The target is the toxin component of a toxin-antitoxin system from Alphaproteobacteria.

Target sequence: MEIEFDPAKDEANRQKHGVGLSLALVVLSNLVGEIPDERHDYGEARINGFGLVVGRLYVCTYTLRGEVFRVISVRKANKREQSKWLSA

Starting nanobody: EVQLVESGGGLVQPGGSLTLSCAASGFISSFDLMAWYRQAPGKKRELVAYIFDSGNAGYMKSVKGRFTISRDNAKNSVYLQMNSLRAEDTAVYYCAAIGDGSSRVYWGQGTLVTVSS

This is the structural model for those sequences.
Amino acid sequence: MEIEFDPAKDEANRQKHGVGLSLALVVLSNLVGEIPDERHDYGEARINGFGLVVGRLYVCTYTLRGEVFRVISVRKANKREQSKWLSA
Amino acid sequence: EVQLVESGGGLVQPGGSLTLSCAASGFISSFDLMAWYRQAPGKKRELVAYIFDSGNAGYMKSVKGRFTISRDNAKNSVYLQMNSLRAEDTAVYYCAAIGDGSSRVYWGQGTLVTVSS
């Protein structure tokens, strides 16, 4: 698995969500689901991947460039997302 | 340039133990996250365990309770203590690290673990 991200977005993610984009390595390695992120249309399809990190659901937003995950953001899943992916 | 080097692999009987080591070489300050992955022949590489610089760690279900990940931040090293080894643990084990400020994932060359009677 190859991951890349913009250092500026990494810093912004730390400020906004309290975690660095490096967490994407774990989130993307332990996915429970993926859905398209259709809220934004800047030429590249974005995907929301949902994965568990130490029993907590996280969301990683990324684009794919070949086999490389270009990570945009990482955050804890909200209550609605938790219900969707963890209710079973 | 940063290089990760694994060691400690080998042939072991079922029920046995091994300790894998991975050390970063080159000019580096620290990694936010270090991890162990493994790949059996013909299979996809899978996450085995991870550990943050804080010491917070996690494990895949099949190894939880048998494997212990640890790290030495001063040496930029990560370790995997593998106990109660099973035939299905046979794989090439890879060290991975991320979050050194370069936005890159670093991978080692792998060390082979063979569990066979």
């Amino acid at each position: 698995m190859e991951i890349e991200f913009d250092p500026a977005k990494d810093e912004a993610n730390r400020q906004k969500h309290g975690v660095g984009l490096s967490l994407a390595l774990v989130v993307l390695s332990n996915l429970v689901g993926e859905i398209p992120d259709e809220r934004h249309d800047y030429g590249e399809a974005r995907i929301n991947g949902f994965g568990l990190v130490v029993g907590r659901l996280y969301v990683c937003t990324y684009t794919l460039r070949g086999e490389v995950f270009r990570v945009i953001s990482v955050r804890k899943a909200n209550k609605r997302e938790q219900s969707k992916w963890l209710s079973a | 340039e940063v290089q990760l080097v694994e060691s400690g692999g080998g042939l072991v009987q079922p029920g046995g133990s091994l300790t894998l080591s991975c050390a970063a070489s080159g000019f580096i300050s620290s990694f936010d996250l270090m991890a162990w992955y493994r790949q059996a022949p013909g299979k996809k590489r899978e996450l085995v365990a991870y550990i943050f610089d804080s010491g917070n760690a996690g494990y895949m279900k099949s190894v939880k309770g048998r494997f212990t990940i640890s790290r030495d931040n001063a040496k930029n090293s990560v370790y995997l203590q593998m106990n109660s080894l099973r035939a299905e643990d046979t794989a090439v084990y890879y060290c991975a690290a991320i979050g050194d400020g370069s936005s890159r994932v670093y991978w080692g060359q792998g060390t082979l673990v063979t569990v066979s009677s």

Every structure and binding outcome here is predicted from a computed interface, not measured.

Round 1. The starting nanobody is the first template. Its CDR3 residue S103 touches target F5 and hydrogen-bonds to that residue's backbone, V105 rests against target I3, and S30 in CDR1 has no steady partner. What do S30->N, S103->A and V105->L do together?

Result: Predicted affinity falls, so the template stays. The variant has no reliable pose, leaving no contacts to explain why.

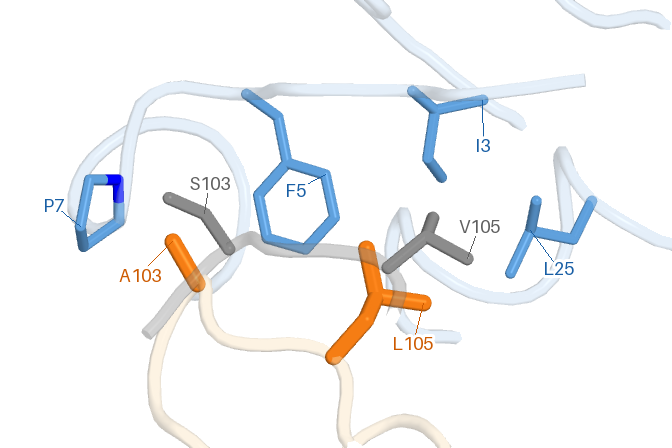
S103->A and V105->L, with old side chains gray, new ones orange, and target I3, F5 and L25 blue. In every panel, a dashed line is a polar contact in that particular model; the text goes by what most predictions agree on, which may be fewer bonds.

Round 2. In CDR3, I98 lies against target F5, S22 and L25, while S103 meets target F5 and V105 target I3. How do I98->L, S103->L and V105->A fare?

Result: The variant badly underperforms in silico and cannot be placed with confidence. Reshaping these CDR3 side chains together may spoil their fit.

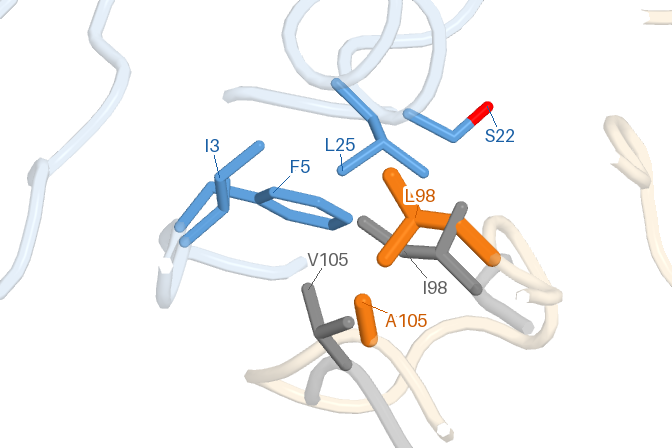
I98->L and V105->A beside target I3, F5, S22 and L25.

Round 3. L33 in CDR1 touches target V26, G58 in CDR2 has no lasting contact, and S103 bonds to target F5. What follows from L33->I, G58->N and S103->P?

Result: Predicted affinity falls sharply, and the pose is uncertain. Proline restricts the loop and lacks a backbone NH, which could contribute.

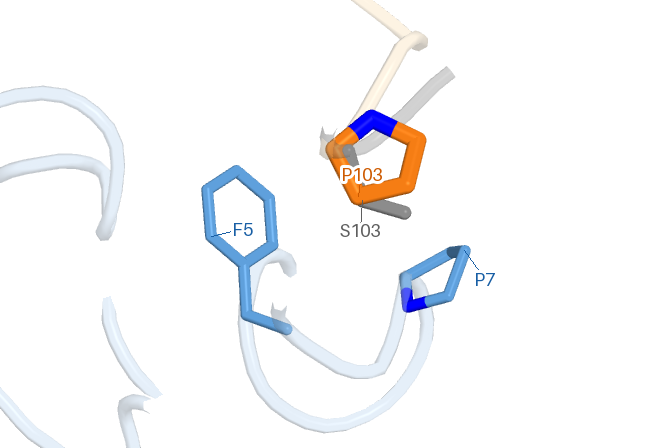
S103->P, laid onto the template's pose, near target F5 and P7.

Round 4. Binder V105 contacts I3 on a target strand. What does V105->L do alone?

Result: Predicted affinity rises greatly, and this variant becomes the template. L105 now meets L25 on a target helix, probably helped by leucine's longer reach. Binder F52 also gains target V53, and framework M60 gains target N30.

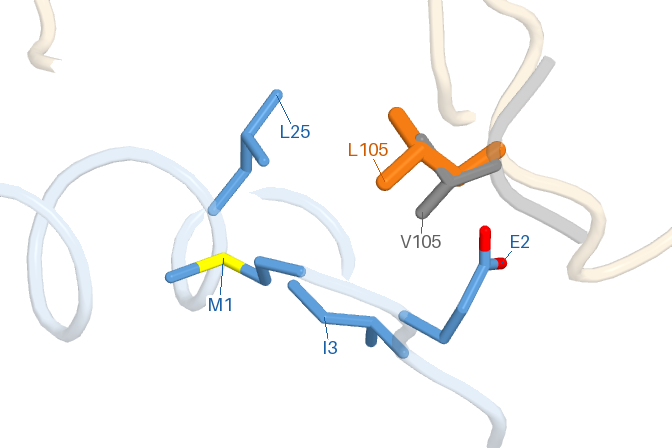
V105->L with target M1, E2, I3 and L25.

Round 5. F52 in CDR2 covers target L23 and V53, S103 holds target F5, and L105 meets target L25. What happens with F52->V, S103->M and L105->R?

Result: This combination falls far below the template in silico, with no dependable pose. Removing an aromatic ring and bringing charge to a nonpolar contact are both plausible costs.

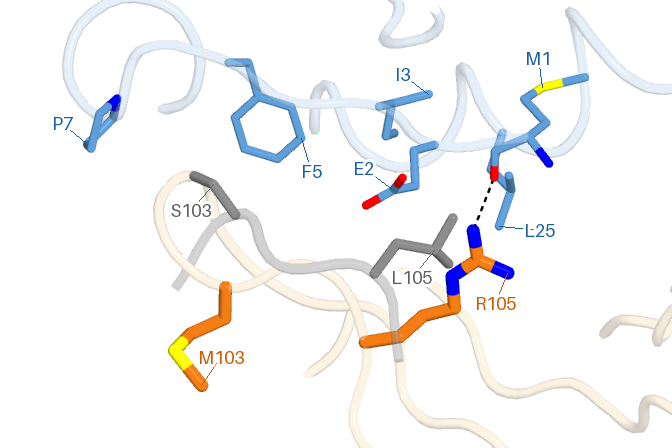
S103->M and L105->R near target I3, F5 and L25.

Round 6. D32 in CDR1 forms a salt bridge with target R14 and a hydrogen bond with target S22. In CDR3, G99 grazes that serine and S103 meets target F5. How do D32->W, G99->Q and S103->K compare?

Result: Predicted affinity falls steeply, and no convincing pose emerges. Tryptophan cannot keep the salt bridge, though added bulk at any of these sites may also matter.

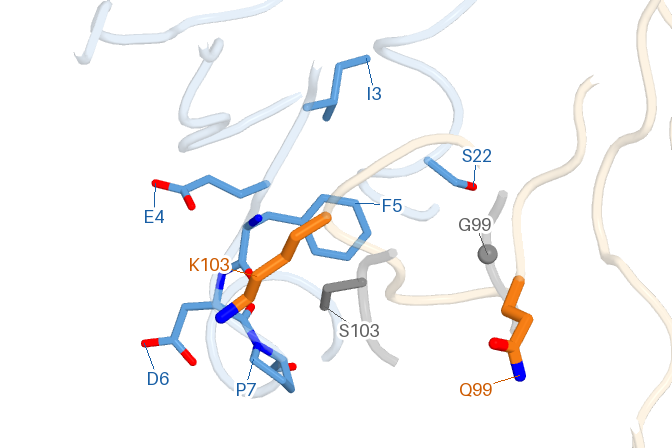
S103->K and G99->Q, overlaid on the template's pose, with target E4, F5 and S22.

Round 7. D53 in CDR2 has no steady partner, whereas S103 and L105 contact target F5 and L25, respectively. What comes of D53->S, S103->Y and L105->D?

Result: The variant underperforms in silico. S53 stays free, Y103 bonds backbone to backbone with target F5 and reaches target P7 and D10, and D105 touches target E2 and bonds to the backbone of target I3. These gains perhaps fail to repay the loss of leucine's nonpolar contact and of the F52 and M60 contacts gained in round 4.

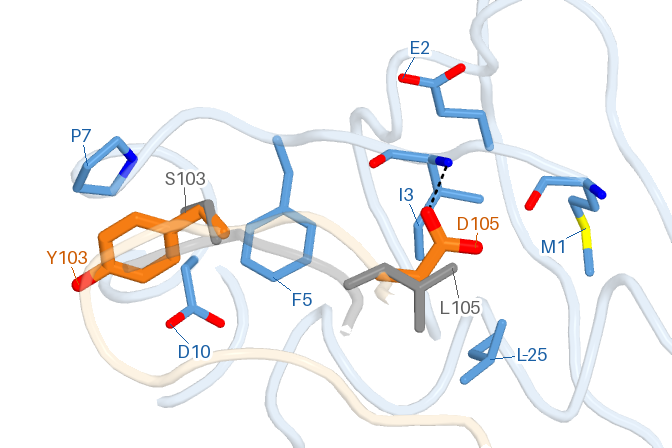
S103->Y and L105->D among target E2, I3, F5, P7 and D10.

Round 8. Binder L33 sits against target L25 and V26, and I98 against target S22 and L25, while G99 skims target S22. What is the effect of L33->E, I98->V and G99->R?

Result: A large fall in predicted affinity follows, with the pose unresolved. Charged side chains probably suit this largely nonpolar helix face poorly, and valine offers it less surface.

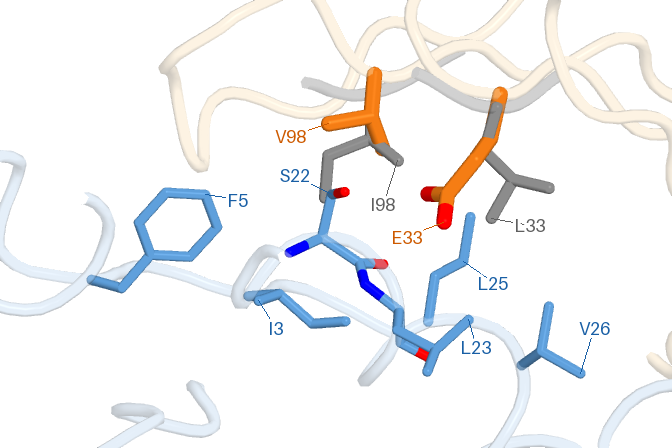
L33->E and I98->V, laid onto the template's pose, by target S22, L25 and V26.

Round 9. Binder L33 touches target L25 and V26, F52 touches target L23 and V53, and L105 touches target L25. Where do L33->I, F52->N and L105->I lead?

Result: The design underperforms heavily in silico, and its pose shifts. I105 meets target I3, S22 and L25, but I33 and N52 only brush the target, and S103 loses its hydrogen bond. Looser CDR1 and CDR2 packing is a likely cause.

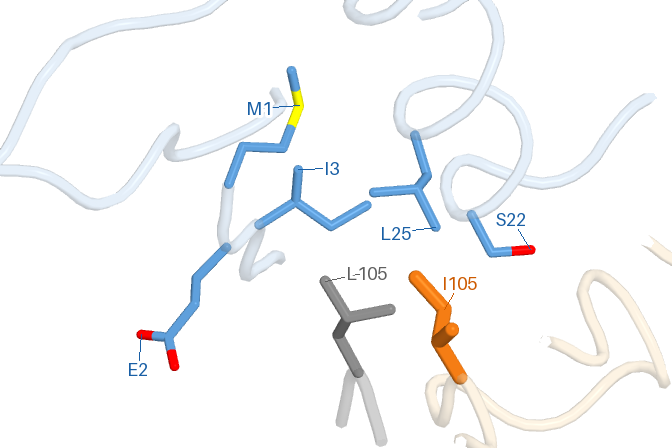
L105->I with target I3, S22 and L25.

Round 10. The template's L33 still leans on target L25 and V26. What does L33->I do by itself?

Result: Predicted affinity falls a long way. I33 contacts target L23 instead, framework Y37 and M60 lose their packing with target S29 and N30, and S103 loses its bond to target F5. Branching nearer the backbone seems to unsettle the fit in this template.

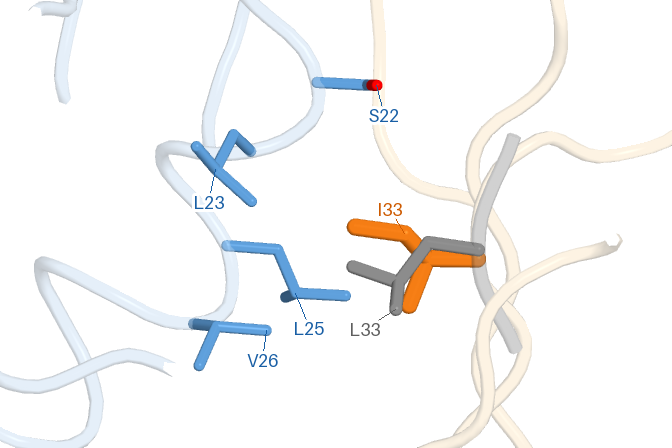
L33->I beside target S22, L23, L25 and V26.

Round 11. Binder D32 engages target R14 and S22, F52 covers target L23 and V53, and S103 meets target F5. What about D32->W, F52->G and S103->I?

Result: The variant underperforms by a wide margin in silico and lacks a trustworthy pose. Losing both the carboxylate and the phenyl ring may contribute, but no substitution is isolated.

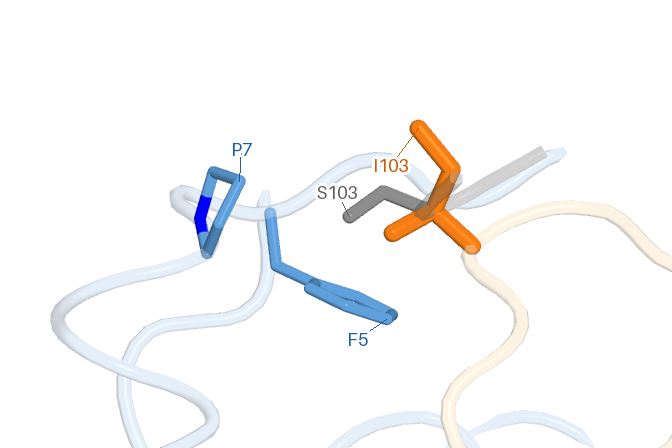
S103->I near target F5 and P7.

Round 12. Binder S103 touches target F5 and bonds to its backbone. How does S103->L fare alone?

Result: Predicted affinity falls sharply, and the binder's placement becomes uncertain. Size alone is an unlikely explanation, since the tyrosine variant in round 7 keeps a pose. Leucine's branched shape may fit poorly here.

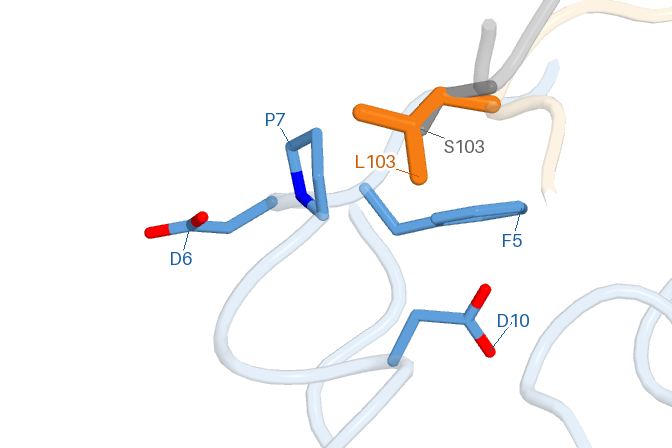
S103->L, overlaid on the template's pose, with target F5, D6, P7 and D10.

Round 13. I28 in CDR1 has no lasting contact, L33 meets target L25 and V26, and L105 meets target L25. What do I28->T, L33->I and L105->V yield?

Result: The variant outperforms the template in silico and replaces it. T28 stays free, I33 touches target L23 and V26, and V105 spans target I3 and L25. S103 gains target E4 but loses its hydrogen bond. Given round 10, isoleucine's value at binder position 33 appears to depend on position 105, position 28 or both.

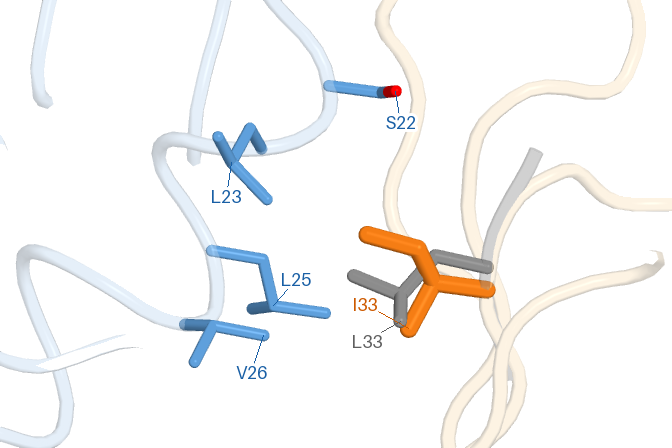
L33->I with target S22, L23, L25 and V26.

Round 14. Binder I98 nestles against target S22 and L25. What happens with I98->S?

Result: Predicted affinity falls greatly. S98 only grazes target F5 and S22, while D32 and framework W107 lose their hydrogen bonds to target S22 and M1. Small, polar serine probably leaves a hydrophobic space unfilled.

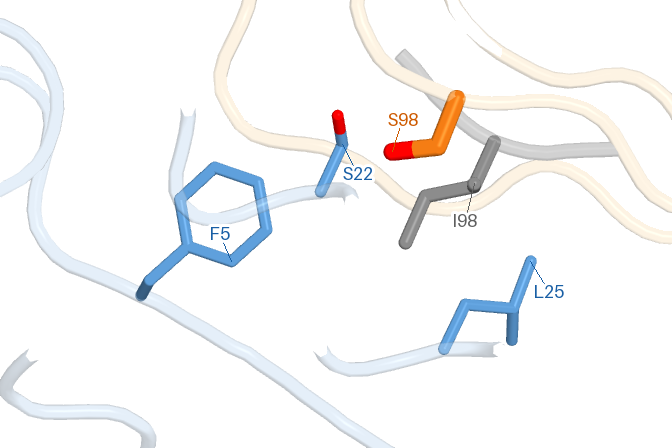
I98->S beside target F5, S22 and L25.

Round 15. Binder I33 contacts target L23 and V26, I98 contacts target S22 and L25, and V105 contacts target I3 and L25. How do I33->L, I98->L and V105->T compare?

Result: They underperform severely in silico, leaving no reliable pose. Leucine at 33 serves in earlier templates, so suspicion rests more on the altered branching at 98 or threonine's hydroxyl among nonpolar neighbours.

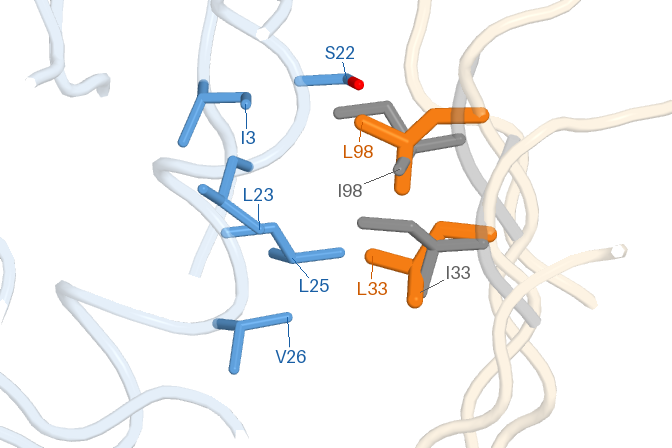
I33->L and I98->L near target S22, L23, L25 and V26.

Round 16. D100 in CDR3 makes no steady contact with the target. What does D100->G do?

Result: Predicted affinity rises, and the substitution is kept. G100 has no steady partner either, but Y37 regains target L25, I98 reaches target F5, and S103 trades its contact with target E4 for a backbone-to-backbone bond with target F5. Glycine's flexibility, or the removal of a charge, may let the loop settle better.

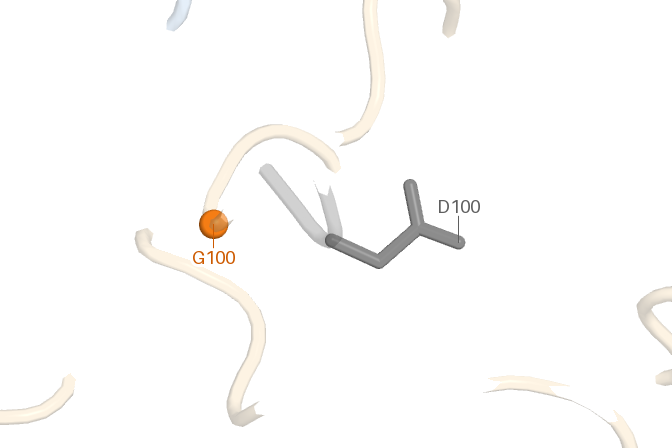
D100->G, with no target residue close enough to be drawn.

This last template is the best design overall. It differs from the start by I28->T, L33->I and D100->G, and far outperforms it in silico.

Final nanobody: EVQLVESGGGLVQPGGSLTLSCAASGFTSSFDIMAWYRQAPGKKRELVAYIFDSGNAGYMKSVKGRFTISRDNAKNSVYLQMNSLRAEDTAVYYCAAIGGGSSRVYWGQGTLVTVSS

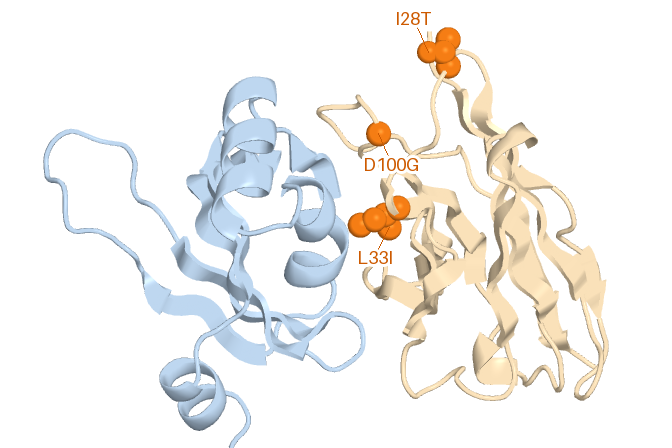
The final complex, with the target pale blue, the binder pale orange and side chains that differ from the start as orange spheres.

The predictions favor nonpolar cover for target L23, L25 and V26, supplied by binder I33, Y37, Y50, F52, I98 and V105. The case for a substantial hydrophobic side chain is clearest at 98. Binder positions 33 and 105 are best chosen together: leucine goes well with leucine, and isoleucine with valine, at least alongside T28.

Around that patch, the models favor polar anchors: binder D32 with target R14 and S22, binder Y37 with target S29, and binder R104 with target E2. They also favor a CDR3 whose backbone pairs with target F5 and I3 through S103 and V105, with serine kept at 103 and glycine at 100.

They disfavor serine at binder position 98 and leucine at 103. Charge at 33 or 105, bulk at 99, and loss of D32 or the F52 ring also look worth avoiding, though that evidence comes only from combined substitutions.